# A minibinder at the helical surface of an alcohol dehydrogenase

The target was an iron-containing alcohol dehydrogenase from Actinomycetes, possibly a single domain of it: MKDFHPHGYPGGEPMVPHGMAVALTAPEAFRFTFEADPARHLRAAELLDPSAATPDEPAEFLPGVLTALMRDVGIPNGIGGVGYAEADVPALVEGAMKQQRLLTTSPRPVREEDIAGILTRSLALW

The starting design was a 64-residue, three-helix minibinder: GKRKLSLEQRERAFEILIGARSYDAQGELVRAFANPLSSEEEPEDEYISSEEAFEEAERWLASQ

Modelled complex:
């Protein structure tokens, strides 16, 4: 099949490409992990947008730079922009909880309620 | 003043630095959230450390 689905989805059925799924969840995940390595987050934000004003809350810097860039390039607004709703969050939380190998490497301890908060906030990034 | 990056330059630096290519602790946590959202399998053979990603992004930006 040659045709590009209008939103990067193959065939006639919608699907979220893995790279887009990473982009849509990264800002809120990084807000959560900021406390574990503030200098790394600040360095990443500076590299991505050297002209951006540093916000009053440093934990907001990288998420803000990422969401501004994503908005500018036309990525959908959060996981809500690709068809998920608040009602879907519990199922997404369950799916994320199955990823225990990835979760145990988290630079902060991650509880189910943290995952729910991150995914809920990821429903709309702006 | 700091140099301003074009939209394309920022998009590329984001892809190198933060995108799906990182396998360190930051990238692994993000992938735990991304995997239930995606119907595609996670790529395995393109991941790099975050230190390598910073170096790659810095080299790319310096070459612009």
């Amino acid at each position: 099949m040659k045709d590009f689905h209008p939103h990067g989805y193959p065939g006639g059925e919608p699907m979220v490409p893995h790279g887009m799924a990473v982009a849509l969840t990264a800002p809120e995940a990084f807000r959560f992990t900021f406390e574990a390595d503030p200098a790394r987050h600040l360095r990443a934000a500076e590299l991505l947008d050297p002209s951006a004003a540093t916000p009053d809350e440093p934990a907001e810097f990288l998420p803000g730079v990422l969401t501004a860039l994503m908005r500018d390039v036309g990525i959908p607004n959060g996981i809500g922009g690709v068809g998920y709703a608040e009602a879907d969050v519990p199922a997404l939380v369950e799916g994320a909880m199955k990823q225990q190998r990835l979760l145990t490497t988290s630079p902060r301890p991650v509880r189910e309620e943290d995952i729910a908060g991150i995914l809920t906030r990821s429903l709309a990034l702006w | 003043g700091k140099r301003k990056l074009s939209l394309e330059q920022r998009e590329r630096a984001f892809e190198i630095l933060i995108g799906a290519r990182s396998y360190d602790a930051q990238g692994e946590l993000v992938r735990a959230f991304a995997n239930p959202l995606s119907s595609e399998e996670e790529p395995e053979d393109e991941y790099i450390s975050s230190e390598e990603a910073f170096e790659e992004a810095e080299r790319w930006l310096a070459s612009q």

The site spanned several target helices and adjoining loops, mixing nonpolar side chains with polar and charged ones. All structures and effects described here are model predictions, and none was tested experimentally. Each variant was built on the running best and compared with it, beginning with the starting design, which could not be placed confidently on the target.

## Positions across the three binder helices

The first variant carried I18F in helix 1, where the isoleucine had no reliable contacts. Basically, the mutation moved predicted binding nowhere. The larger aromatic side chain left the pose uncertain.

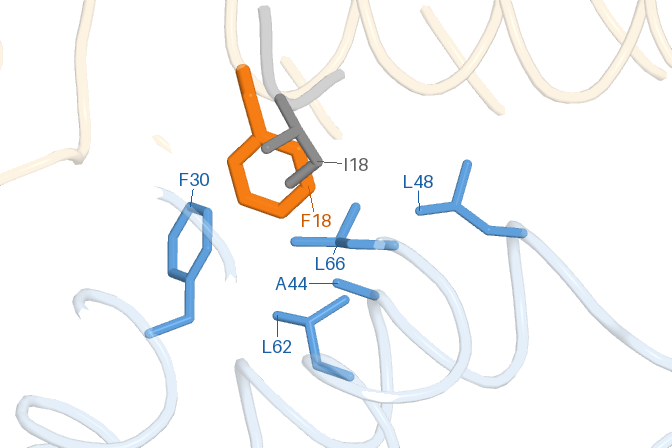
Binder mutation I18F near target F30, A44, L48, L62 and L66, with the old side chain gray, the new one orange and target residues blue. Only one of the repeated predictions is pictured each time, with dashes for its possible hydrogen bonds; the discussion ignores those that don't recur across predictions.

L61A shortened a helix 3 leucine, also without known partners. Introducing it kept the predicted affinity about level, and the binder remained unplaced.

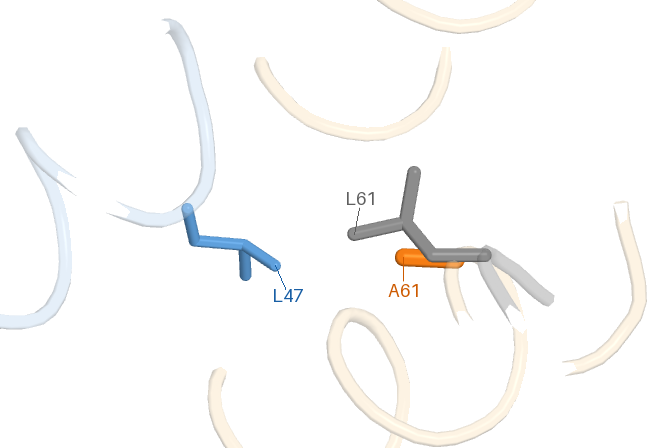
Binder mutation L61A beside target L47.

E58R reversed a charge on helix 3, where the glutamate had no assignable contacts. The change seemed to do little in the model, and no dependable pose emerged.

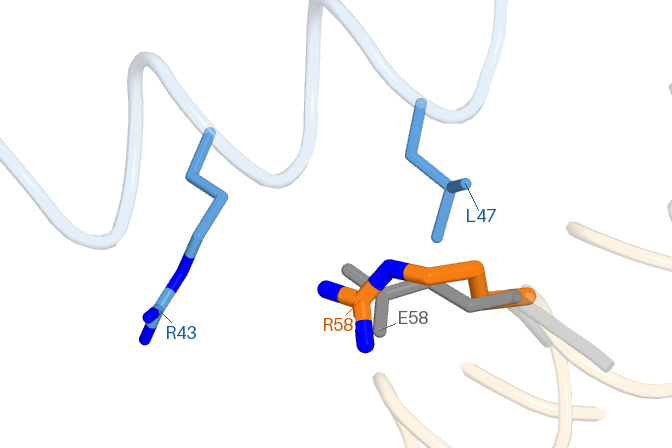
Binder mutation E58R with target R43 and L47.

The binder was next altered by A34I, enlarging a helix 2 alanine whose partners were likewise unknown. Its predicted grip stayed much as it was. With the pose still unsettled, these variants said little about what their positions preferred, and none was kept.

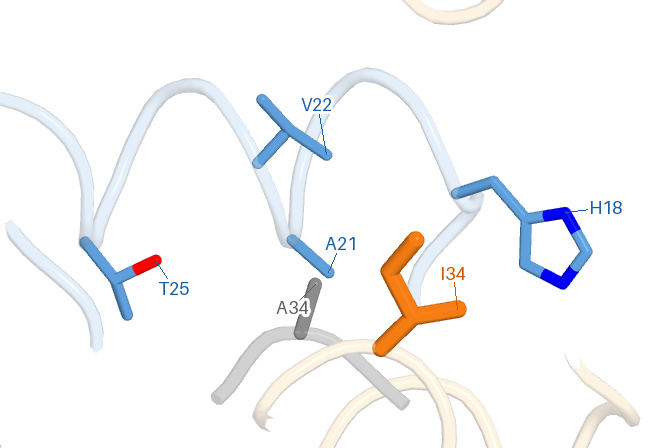
Binder mutation A34I near target H18, A21, V22 and T25.

Q26F and F33V came together on helix 2, neither old residue having established contacts. The pair pushed predicted binding sharply upward and gave the new running best. The binder now had a defined pose, with F26 against target F30, R40, H41 and A44, and V33 against target T25. The ring may have supplied a broad packing surface while the smaller valine let the helix settle closer, but their contributions could not be separated.

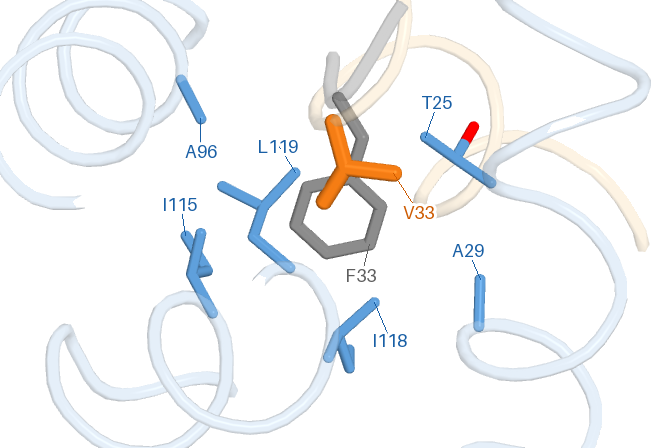
Binder mutation F33V among target T25, A29, A96, I115, I118 and L119.

## The N-terminal edge and the middle of helix 2

R3K was combined with L7E. Binder R3, in the opening loop, had grazed target P50 and S51, while L7 in helix 1 had rested on D72 and V73. Introducing both lowered the predicted affinity. K3 brushed only P50, E7 kept only V73, and binder R10 lost its contacts with target L48 and D49. A glutamate near target D72 could have been repelled, although neither mutation was tested alone.

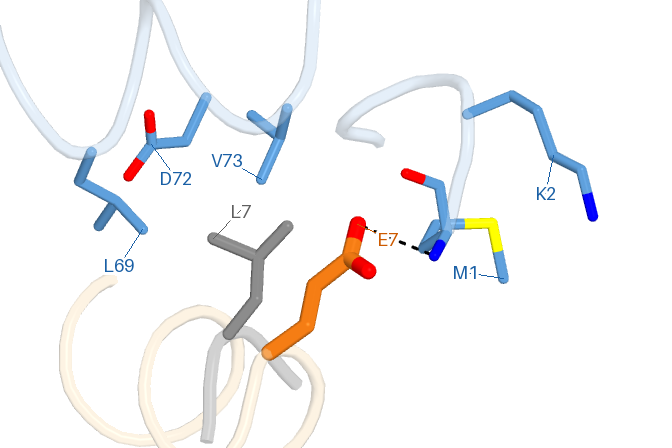
Binder mutation L7E with target M1, K2, L69, D72 and V73.

A32V enlarged a helix 2 alanine that lay against target Q99, L102 and L103. The change seemed to help predicted binding, and it joined the running best. V32 retained both leucines, reached A96 and made a backbone hydrogen bond to Q99, while binder E28 gained a hydrogen bond to target T105. Two extra methyl groups probably filled spare room in this largely nonpolar recess.

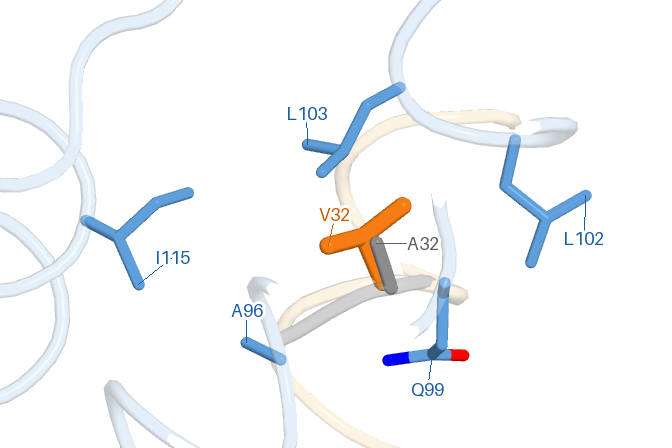
Binder mutation A32V among target A96, Q99, L102, L103 and I115.

## The end of helix 2

The binder was altered by L37V, shortening a leucine that nestled among target A21, I79, Y84 and L92. Its predicted grip was greatly loosened. V37 lost all of those partners and merely skimmed target F4. Valine is also nonpolar, but probably lacked the reach to occupy this pocket.

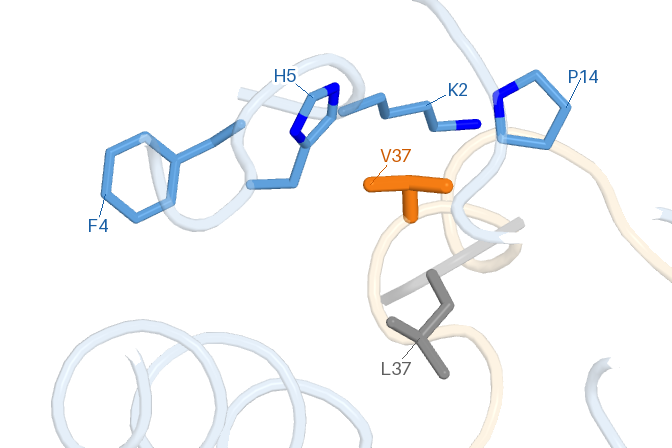
Binder mutation L37V, with the old binder laid onto the new pose, near target K2, F4, H5 and P14.

Another variant paired L37F, at the same pocket, with D24E, at a loop aspartate that had formed a salt bridge with target R40. Basically, the two drove predicted binding steeply downward. No trustworthy pose remained. A rigid ring might have fitted the pocket badly, or the longer acid might have disturbed the bridge.

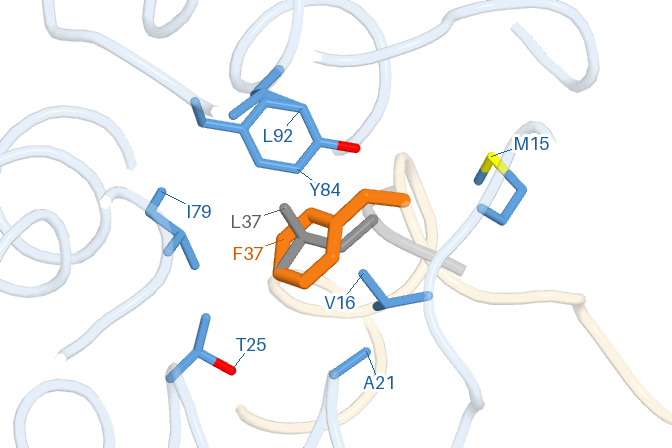
Binder mutation L37F with target M15, V16, A21, T25, I79, Y84 and L92.

L37W was tried with N35Q, which lengthened an asparagine that touched and hydrogen-bonded to target Q99. Introducing them cut the predicted affinity severely. Q35 still touched Q99 but lost the bond. W37 kept the leucine's partners and added V16, L24 and T25, yet binder A25, E28 and R31 lost packing against target P107 or L102. The bulky indole may have levered the helix away, though N35Q could share the blame.

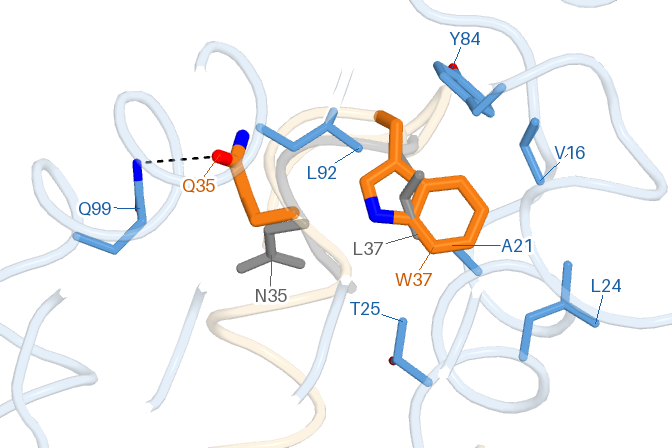
Binder mutations L37W and N35Q with target V16, A21, L24, T25, Y84, L92 and Q99.

L37D alone offered that pocket a short acid in place of leucine. The change seemed to hurt badly in the model. The pose shifted, and D37 found no lasting partner. Burying a charge among nonpolar groups is costly, and together these variants suggested that the pocket needed leucine's length and shape as well as its hydrophobicity. L37 stayed.

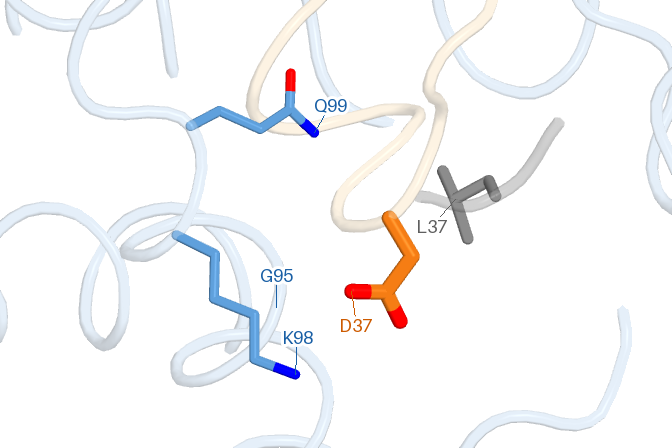
Binder mutation L37D, with the old binder laid onto the new pose, near target G95, K98 and Q99.

## The packing faces of helices 2 and 3

The binder was altered by R3K and L29I. R3 now lay on target P50, and L29 in helix 2 on F32, T33, V110 and I118. The predicted grip was left about the same, and neither mutation was kept. K3 lightly touched P50 and S51, while I29 exchanged F32 and I118 for A29 and S106. One set of nonpolar contacts apparently substituted for another.

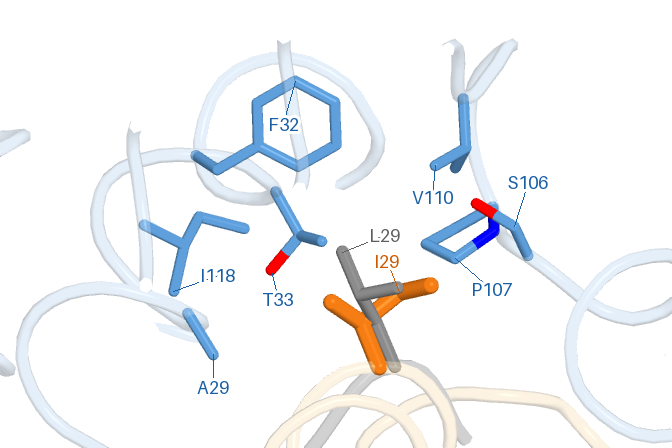
Binder mutation L29I among target A29, F32, T33, S106, P107, V110 and I118.

F54L replaced a helix 3 ring that spread over target R40, R43, A44 and L47. It sent predicted binding far downward. L54 no longer reached L47, and binder L17 lost target A44. The flat ring probably covered the arginine stems and neighboring nonpolar residues in a way leucine could not.

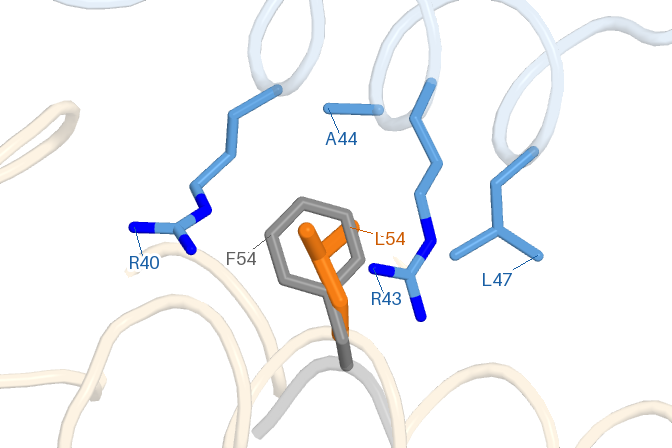
Binder mutation F54L against target R40, R43, A44 and L47.

V32H replaced the valine that packed against target A96, L102 and L103 and bonded through its backbone to Q99. Introducing histidine lowered the predicted affinity greatly. H32 touched only Q99 and L102, and the backbone bond disappeared. A recess that accepted alanine and preferred valine was probably too tight or too nonpolar for an imidazole.

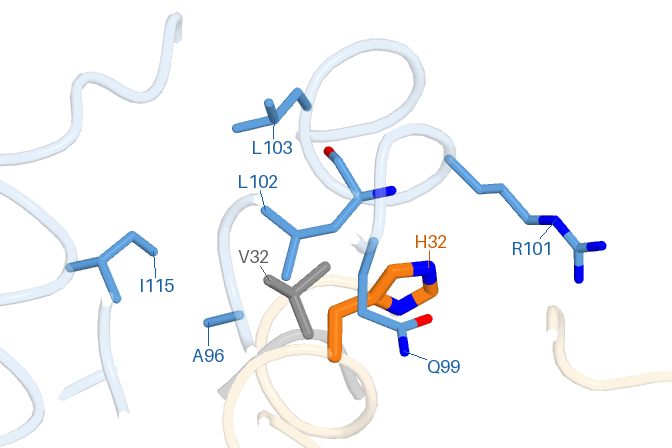
Binder mutation V32H with target A96, Q99, R101, L102, L103 and I115.

E28I removed a helix 2 glutamate that leaned on target L102 and T105 and hydrogen-bonded to the latter. The change seemed to help the computed binding and was carried into the running best. I28 gave up the bond but kept both packing partners and added S106. Nonpolar cover beside L102 was apparently worth more than a hydrogen bond for which water could compete.

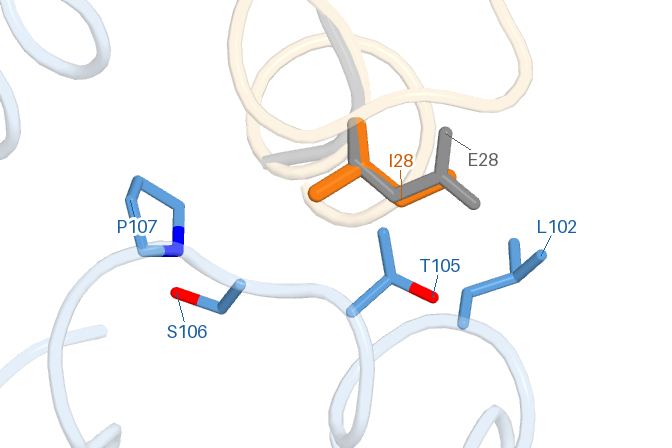
Binder mutation E28I beside target L102, T105, S106 and P107.

## The N-terminal loop

The binder was altered by L5V, shortening a loop leucine that rested on target P50. Its modelled grip was loosened drastically. V5 made no persistent contact, and binder F14 and L37 lost target M70 and A21, respectively. Leucine's reach may have pinned this end of the binder, though the local contact did not fully explain so large an effect.

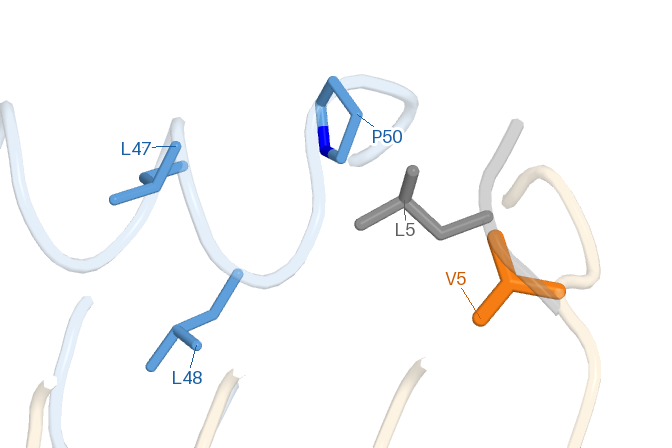
Binder mutation L5V near target L47, L48 and P50.

## What the target wants

The best design overall carried Q26F, E28I, A32V and F33V, with a confidently modelled interface and far better predicted binding than the start: GKRKLSLEQRERAFEILIGARSYDAFGILVRVVANPLSSEEEPEDEYISSEEAFEEAERWLASQ

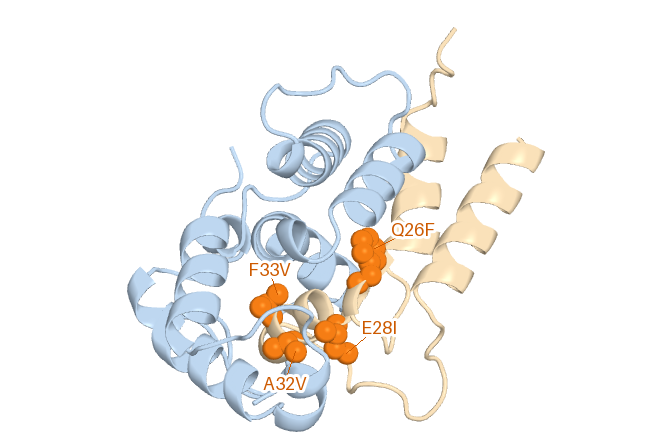
The whole final complex, with the target pale blue, the binder pale orange and side chains that differ from the start as orange spheres.

The predictions favored a mainly nonpolar helix 2 as the core of the interface. Binder F26 and V33, supported only as a pair, met the target around F30 and T25. Position 28 preferred isoleucine to glutamate beside target L102, position 32 suited a compact valine, and position 37 did best with leucine in the pocket lined by target I79, Y84 and L92. Position 29 appeared to accept leucine or isoleucine.

Beyond that helix, the predictions favored an aromatic ring at binder position 54 and leucine's reach at position 5. Binder F14, L17 and I18 added nonpolar packing in the final model. Salt bridges joined binder R10 to target D49 and D72, and binder E51 and E58 to target R43, although their value was not isolated.

The changes to avoid, on these predictions, were shortening binder L5, L37 or F54, placing an acid at 37, and putting histidine at 32. Aromatics at 37 and glutamate at 7 were also suspect, but had been tried only alongside other mutations. Side chains matched to the size and chemistry of each recess fared best, and extra contacts alone did not ensure stronger predicted binding.